Biochemist: The target is a DUF2584 family protein from Cyanophyceae: MGMPCQVNSILKLKTAKGYPAVLELGSRHEVNKHGYRIFPIDVPLCLVNEHWQAHADVVIDKLTWQQQTTSLQFRIVRVYETPFMMQ

The starting antibody Fv, with heavy (HC) and light (LC) chains each numbered sequentially, is: VH: EVQLVESGGGLVQPGGSLRLSCAASGFTLSVSLIHWVRQAPGKGLEWVASINLLYGATSYADSVKGRFTISADTSKNTAYLQMNSLRAEDTAVYYCARLVASPSYNSLMLAYWGQGTLVTVSS VL: DIQMTQSPSSLSASVGDRVTITCRASQSISNNVAWYQQKPGKAPKLLIYSASTLQSGVPSRFSGSRSGTDFTLTISSLQPEDFATYYCQQLDSSGRTATFGQGTKVEIK

The two are predicted to dock like this:
């Protein structure tokens, strides 16, 4: 029972495009991604950066599609003590 | 439980060097953003430097660029400020502080501060 | 470079007074503005973040507001423990750089 990321789905964010500045349990963030994308809501996702490093789990609370943009509101629900690479 | 403890301050002559430590407990430094802020005797607060350990990014105030280097050893959960070519105007209490994100969307704040360590630069 | 111009530099007030401290940004900035209280020999203590949000454990007599580039800290009824120096501070959106106002010393009249 110790898997840092339990999900078949991930949220990938680039450092320059919405990856959180710091990872704090319970912090809330809003980002936009180009295009209409589908993500699970209310379940943990592994948050990864552009280098496929995983540091945290998030839960998406809201997903909105408008003008070729997917807007996501999410919160940090777990911060790993030891990061890992997604393969 | 979050604590920051500065150490390494002391008396040093102009042109000398000194390394400050900021020992962190109650949080994981490797995903944190740490600031150094100083206060000259009887004066206001002045931002000095920051390190975002999640990205490895550093930033410095113009008054210290080229002379100070911020770094960290995550295995010791400790951040450092290396101060070289010290001047009398660098005399100050040096605080380290942890930046946090709040439950409010995209909100950032320096919520946790150490007690400070005094650096005196004098002949 | 962002400058935060804080006024007044000092003020004298009595217990029970309403106190207002203003900080003006040199240009349009984000809402990442905080207010700190500092007593002699102590580290700054966060009072307000995001211009108007009260930090946990801070008395409700403290409040913050924003109008354009002007940020205001208000103490609605000054208490004896509120005699201190107050600083405004902005953080850029990345949280990597900060600028402090020069401080306001609140003294007993």

Structural biologist: All structures and binding effects here are computed predictions, not experimental findings.

Biochemist: What do HC Y55W and A101N do?

Structural biologist: They are predicted to strengthen binding, and become the baseline. In CDR-H2, HC Trp55 still lies against target Thr15 and Tyr19, but gives up tyrosine's Ala21 contact and hydrogen bonds to the target backbone. In CDR-H3, where alanine only grazed the surface, HC Asn101 hydrogen-bonds to target Glu24 and the Val22 backbone and meets Ser27. Those bonds plausibly help, though neither mutation is isolated.

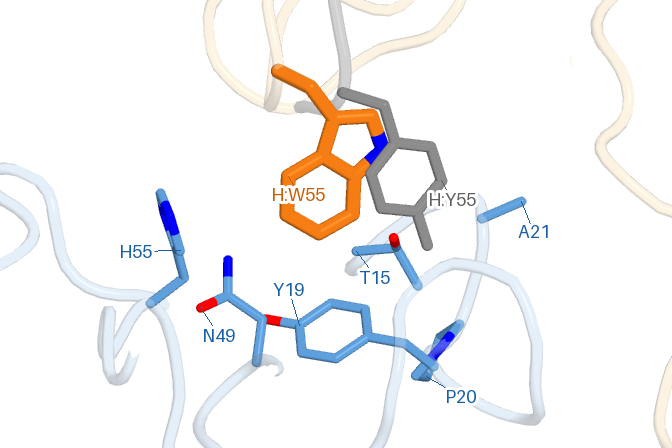
HC Y55W near target Thr15, Tyr19 and Ala21, with the old side chain gray, the new one orange and target residues blue. Each close-up shows one of several predicted models, with close polar atoms joined by dashes; the text follows the consensus of the predictions, so the two can differ.

Biochemist: How about HC V100Y with Y105Q?

Structural biologist: This candidate underperforms badly in silico. In the baseline, HC Val100 rests against target Glu24, while HC Tyr105 covers target Arg28, His29 and Glu30 and hydrogen-bonds to Gln73. The mutant cannot be placed reliably, so crowding at 100 or lost surface at 105 is only a guess.

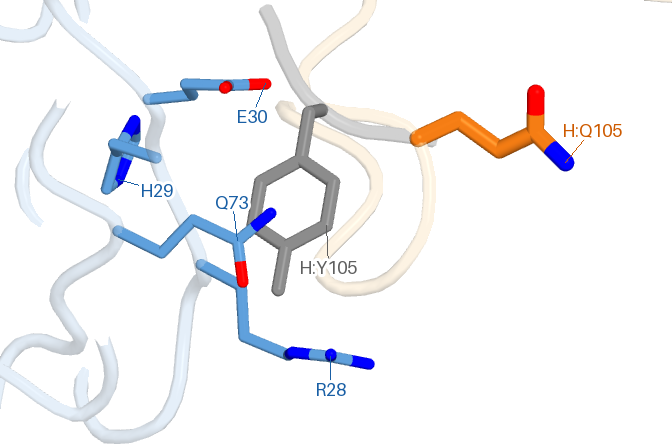
HC Y105Q, overlaid on the baseline pose, beside target Arg28, His29, Glu30 and Gln73.

Biochemist: And HC R98S with N106Y?

Structural biologist: The modelled interaction gets much weaker, leaving no trustworthy pose. The pair removes HC Arg98, which forms a salt bridge with target Glu24, and HC Asn106, which hydrogen-bonds to the target's Glu30 backbone. Serine cannot replace the charge, and tyrosine may be too bulky.

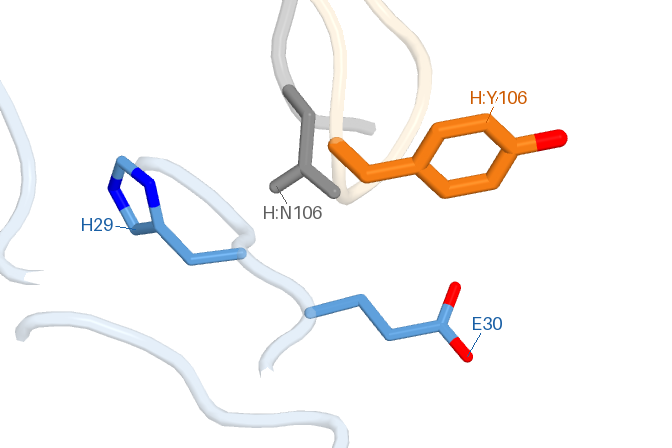
HC N106Y beside target His29 and Glu30.

Biochemist: What happens with HC W55T and Y105N?

Structural biologist: They are predicted to be very harmful. Small polar side chains replace the rings covering target Thr15 and Tyr19 on one side and Arg28 to Glu30 on the other. Lost buried surface is a likely cause, though the new arrangement is uncertain.

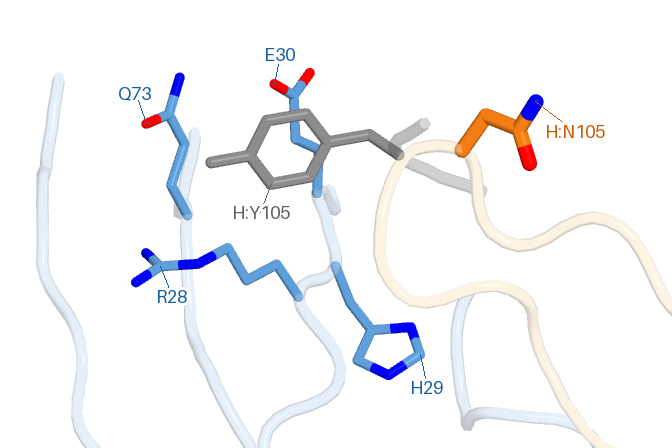
HC Y105N near target Arg28, His29, Glu30 and Gln73.

Biochemist: What about HC W55I with N101A?

Structural biologist: That is predicted to weaken binding. HC Ile55 reaches target Thr15 but not Tyr19, and HC Ala101 surrenders the hydrogen bonds to target Val22 and Glu24. HC Asn106 gains a backbone hydrogen bond with target Arg28, apparently too little compensation.

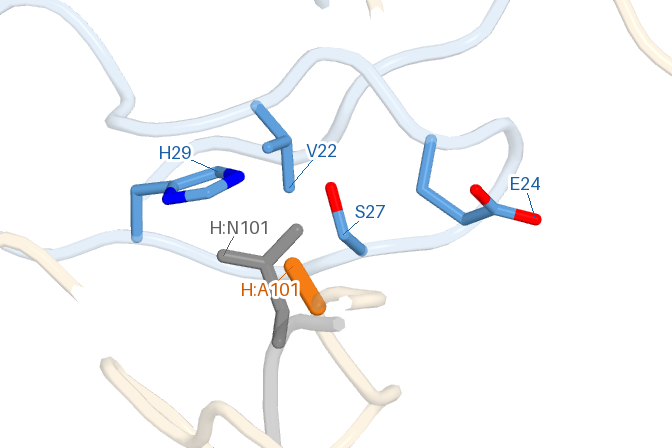
HC N101A among target Val22, Glu24, Ser27 and His29.

Biochemist: How do HC L99V and N106D fare?

Structural biologist: They underperform in silico. HC residue 99 only brushes target Val22 either way. HC Asp106 loses asparagine's hold on target Glu30, and neighbouring HC Tyr105 loses target Gln73. Repulsion between the new carboxylate and Glu30 is a reasonable inference.

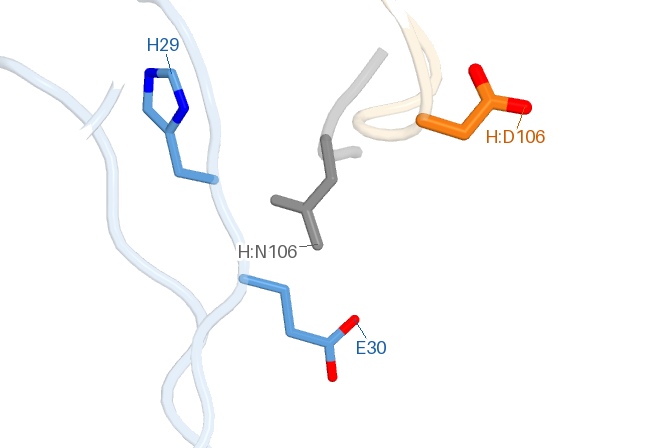
HC N106D next to target His29 and Glu30.

Biochemist: And HC T28R with L110I?

Structural biologist: The modelled interaction gets stronger, so both join the baseline. HC Thr28 in CDR-H1 had no stable contact, whereas the longer arginine hydrogen-bonds to the backbone of target Tyr80. HC residue 110 makes no lasting contact before or after. The contacts point to arginine, but an indirect contribution from isoleucine remains possible.

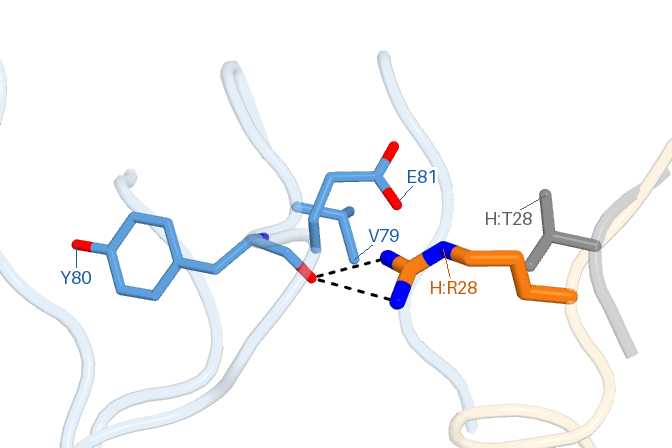
HC T28R beside target Val79, Tyr80 and Glu81.

Biochemist: What comes of HC L54I and W55V?

Structural biologist: The pair is predicted to be deleterious. HC Ile54 keeps leucine's contacts with target Tyr19, Leu23 and His55, but HC Val55 retains target Thr15 without Tyr19. HC Asn52 also loses its hydrogen bond to the target's Ala21 backbone. A small branched residue again seems a poor substitute for the ring at 55.

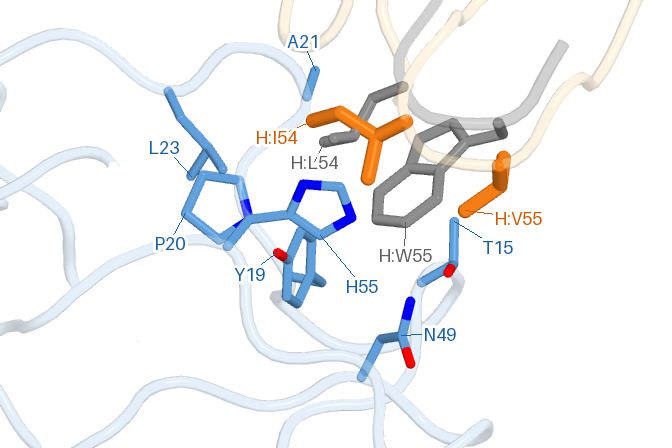
HC L54I and W55V near target Thr15, Tyr19, Leu23 and His55.

Biochemist: What about HC S32D with L33P?

Structural biologist: They are predicted to weaken binding sharply, and no dependable pose emerges. Both original residues merely skim target Val22, so the contacts don't explain this. Proline might distort CDR-H1, or aspartate might bury a charge.

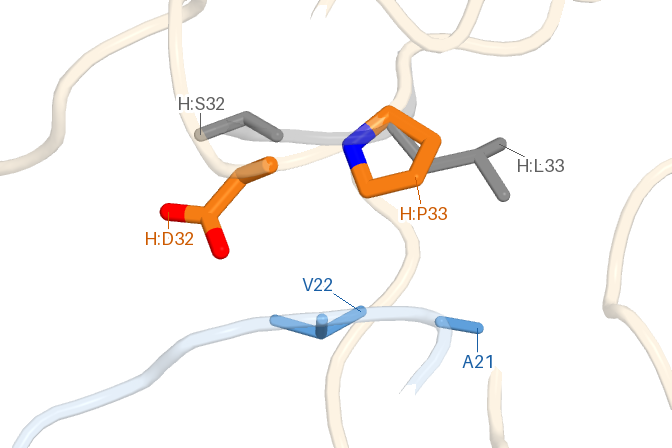
HC S32D and L33P by target Ala21 and Val22.

Biochemist: And HC L99V with LC S94G?

Structural biologist: This candidate is predicted to be neutral, and the baseline stays. HC Val99 touches target Val22 more lightly than leucine does here, LC residue 94 remains marginal at target Ala21, and HC Leu108 loses its Ala21 contact. Tolerance of L99V suggests that HC N106D was the costly half of that earlier pair.

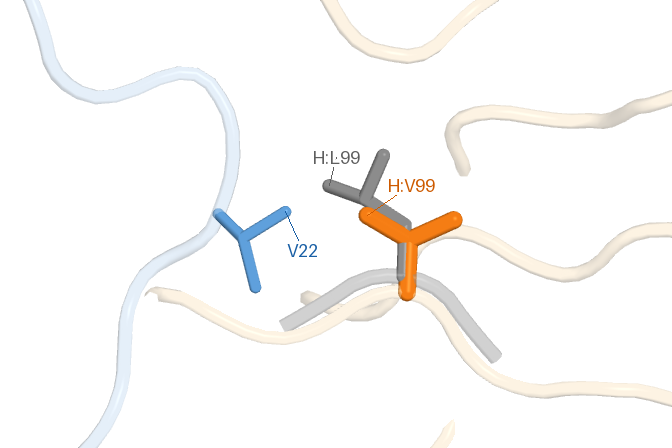
HC L99V beside target Val22.

Biochemist: What do HC V31P and L54S do?

Structural biologist: The modelled interaction gets weaker. HC Pro31 still sits against target Leu23 and Val79, but valine's backbone hydrogen bond with Leu23 disappears. HC Ser54 scarcely reaches the patch of target Tyr19, Leu23 and His55 that leucine filled, and HC Trp55 slips off target Thr15. Either mutation could be responsible.

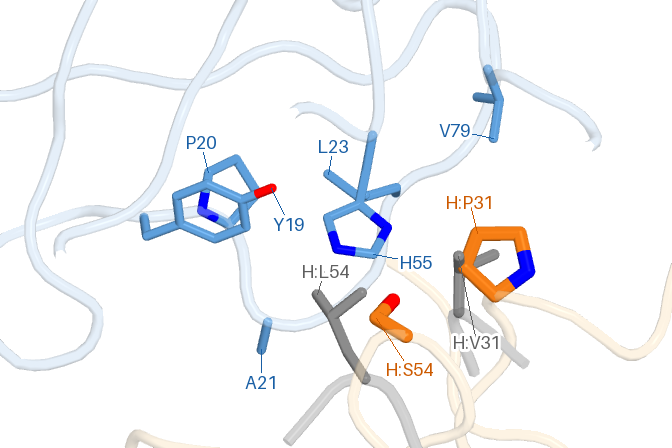
HC V31P and L54S near target Tyr19, Leu23, His55 and Val79.

Biochemist: How about HC L54P with Y105D?

Structural biologist: They are predicted to be strongly deleterious, with no credible placement. Proline removes the leucine lying against target Tyr19, Leu23 and His55 and may bend CDR-H2. Aspartate replaces the ring over target Arg28, His29 and Gln73 with a short acid, perhaps unwelcome near Glu30.

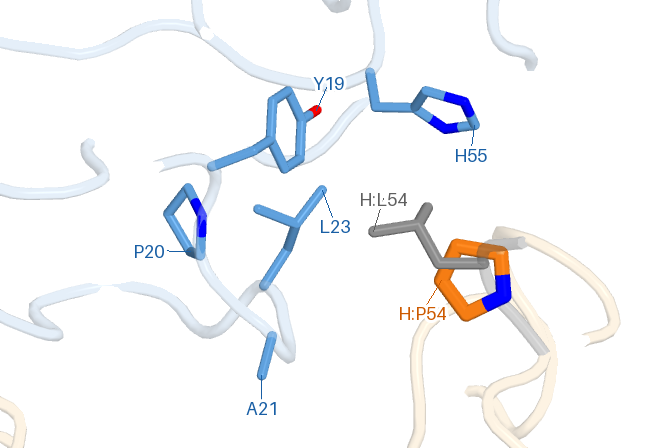
HC L54P, overlaid on the baseline pose, near target Tyr19, Leu23 and His55.

Biochemist: And HC N101L with L108W?

Structural biologist: The candidate underperforms by a wide margin in silico. Leucine cannot make HC Asn101's side-chain hydrogen bonds around target Val22 and Glu24, and tryptophan may not fit where HC Leu108 meets target Ala21. Without a reliable pose, both explanations are tentative.

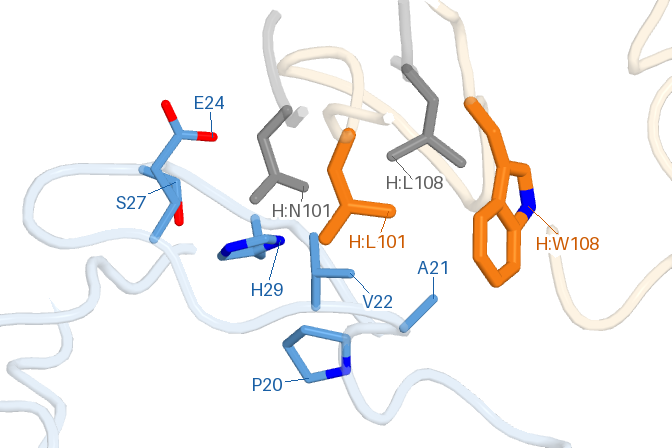
HC N101L and L108W around target Ala21, Val22, Glu24 and Ser27.

Biochemist: What happens with HC S30R and Y105M?

Structural biologist: They are predicted to be beneficial, and both enter the baseline. HC Ser30 had no steady partner, but arginine hydrogen-bonds to target His55 and the Tyr80 backbone and leans on Pro83. HC Met105 drops the hydrogen bond to target Gln73 yet lies across Arg28, His29, Glu30 and Gln73. The credit cannot be divided, but nonpolar coverage at 105 seems to matter more than tyrosine's hydroxyl.

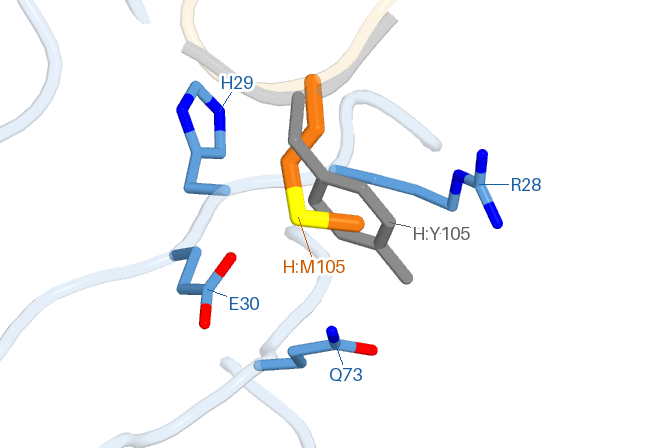
HC Y105M beside target Arg28, His29, Glu30 and Gln73.

Biochemist: What about HC R30Y alone?

Structural biologist: It is predicted to be harmful, so arginine stays. HC Tyr30 still hydrogen-bonds to target His55 and touches Pro83, but misses the Tyr80 backbone. Arginine's flexible reach and multiple donors probably let it bridge these sites.

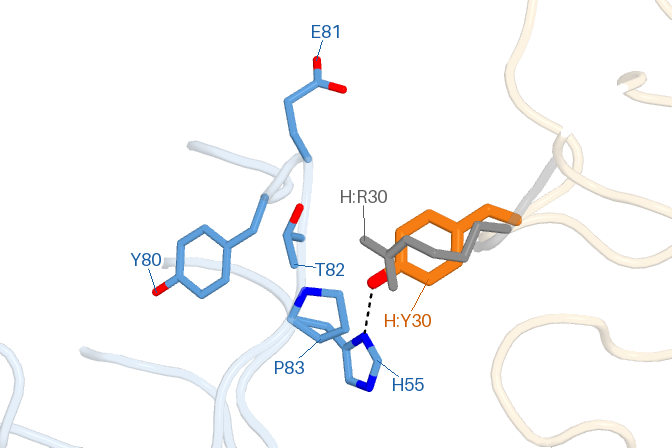
HC R30Y near target His55, Tyr80 and Pro83.

Biochemist: And HC N52Q alone?

Structural biologist: It outperforms the baseline in silico and is kept. HC Gln52 makes the same kind of hydrogen bond to the target's Ala21 backbone, so the differences lie elsewhere. HC Trp55 gains contact with target His55, HC Asn101 hydrogen-bonds to target Ser27, and HC Arg28 recovers a lapsed bond to the target's Tyr80 backbone, while HC Leu54 leaves target Tyr19. The extra methylene may let the loops settle differently.

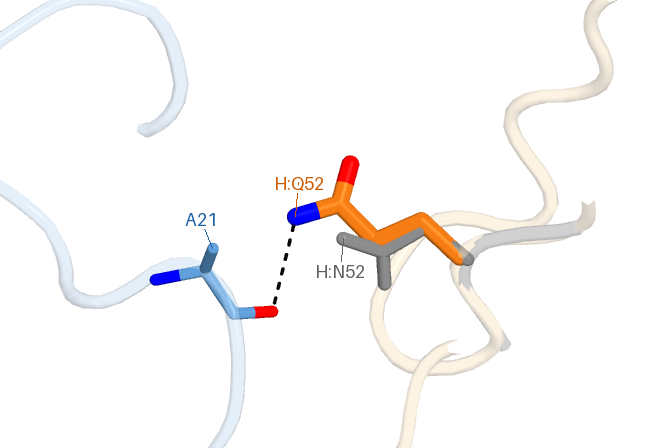
HC N52Q beside target Ala21.

Biochemist: Which design is best overall?

Structural biologist: That one, with HC T28R, S30R, N52Q, Y55W, A101N, Y105M and L110I and an unchanged LC. It greatly outperforms the start in silico, with a confidently predicted interface. Its sequence is: VH: EVQLVESGGGLVQPGGSLRLSCAASGFRLRVSLIHWVRQAPGKGLEWVASIQLLWGATSYADSVKGRFTISADTSKNTAYLQMNSLRAEDTAVYYCARLVNSPSMNSLMIAYWGQGTLVTVSS VL: DIQMTQSPSSLSASVGDRVTITCRASQSISNNVAWYQQKPGKAPKLLIYSASTLQSGVPSRFSGSRSGTDFTLTISSLQPEDFATYYCQQLDSSGRTATFGQGTKVEIK

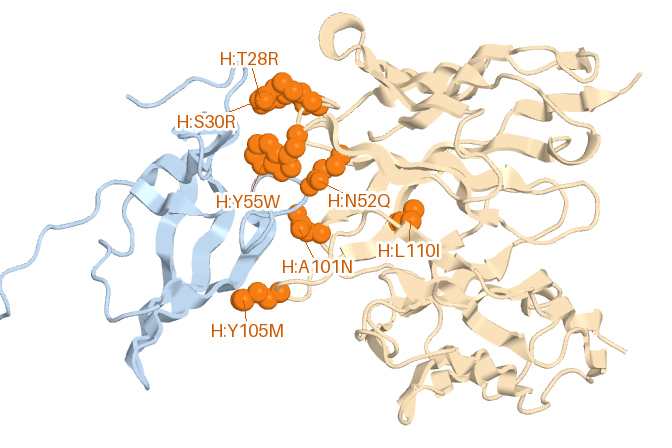
The final complex, with the target pale blue, the binder pale orange and side chains that differ from the start as orange spheres.

Biochemist: What does this target want from a binder?

Structural biologist: The predictions favor an HC interface that combines hydrogen bonds to exposed target backbone with broad nonpolar contact. In CDR-H1, that means arginines at 28 and 30 reaching the target's Tyr80 region, and Val31 against target Leu23 and Val79. In CDR-H2, it means glutamine at 52 for the target's Ala21 backbone, leucine at 54 against target Leu23 and His55, and a large aromatic at 55 over target Thr15, Tyr19, Asn49 and His55.

In CDR-H3, they favor HC Arg98, Val100 and Asn101 around target Glu24, supplying charge, nonpolar contact and hydrogen bonds respectively. A sizeable hydrophobic residue suits HC 105, a neutral amide at HC 106 suits target Glu30, and HC Leu108 covers target Ala21.

They disfavor small residues at HC 55, glutamine, asparagine or aspartate at 105, an acid at 106, losing Arg98 or Asn101, bulky rings at 100, 106 or 108, and proline at 31, 33 or 54. Only the preferences for HC Arg30 and Gln52 rest on single mutations; the others are inferred from pairs.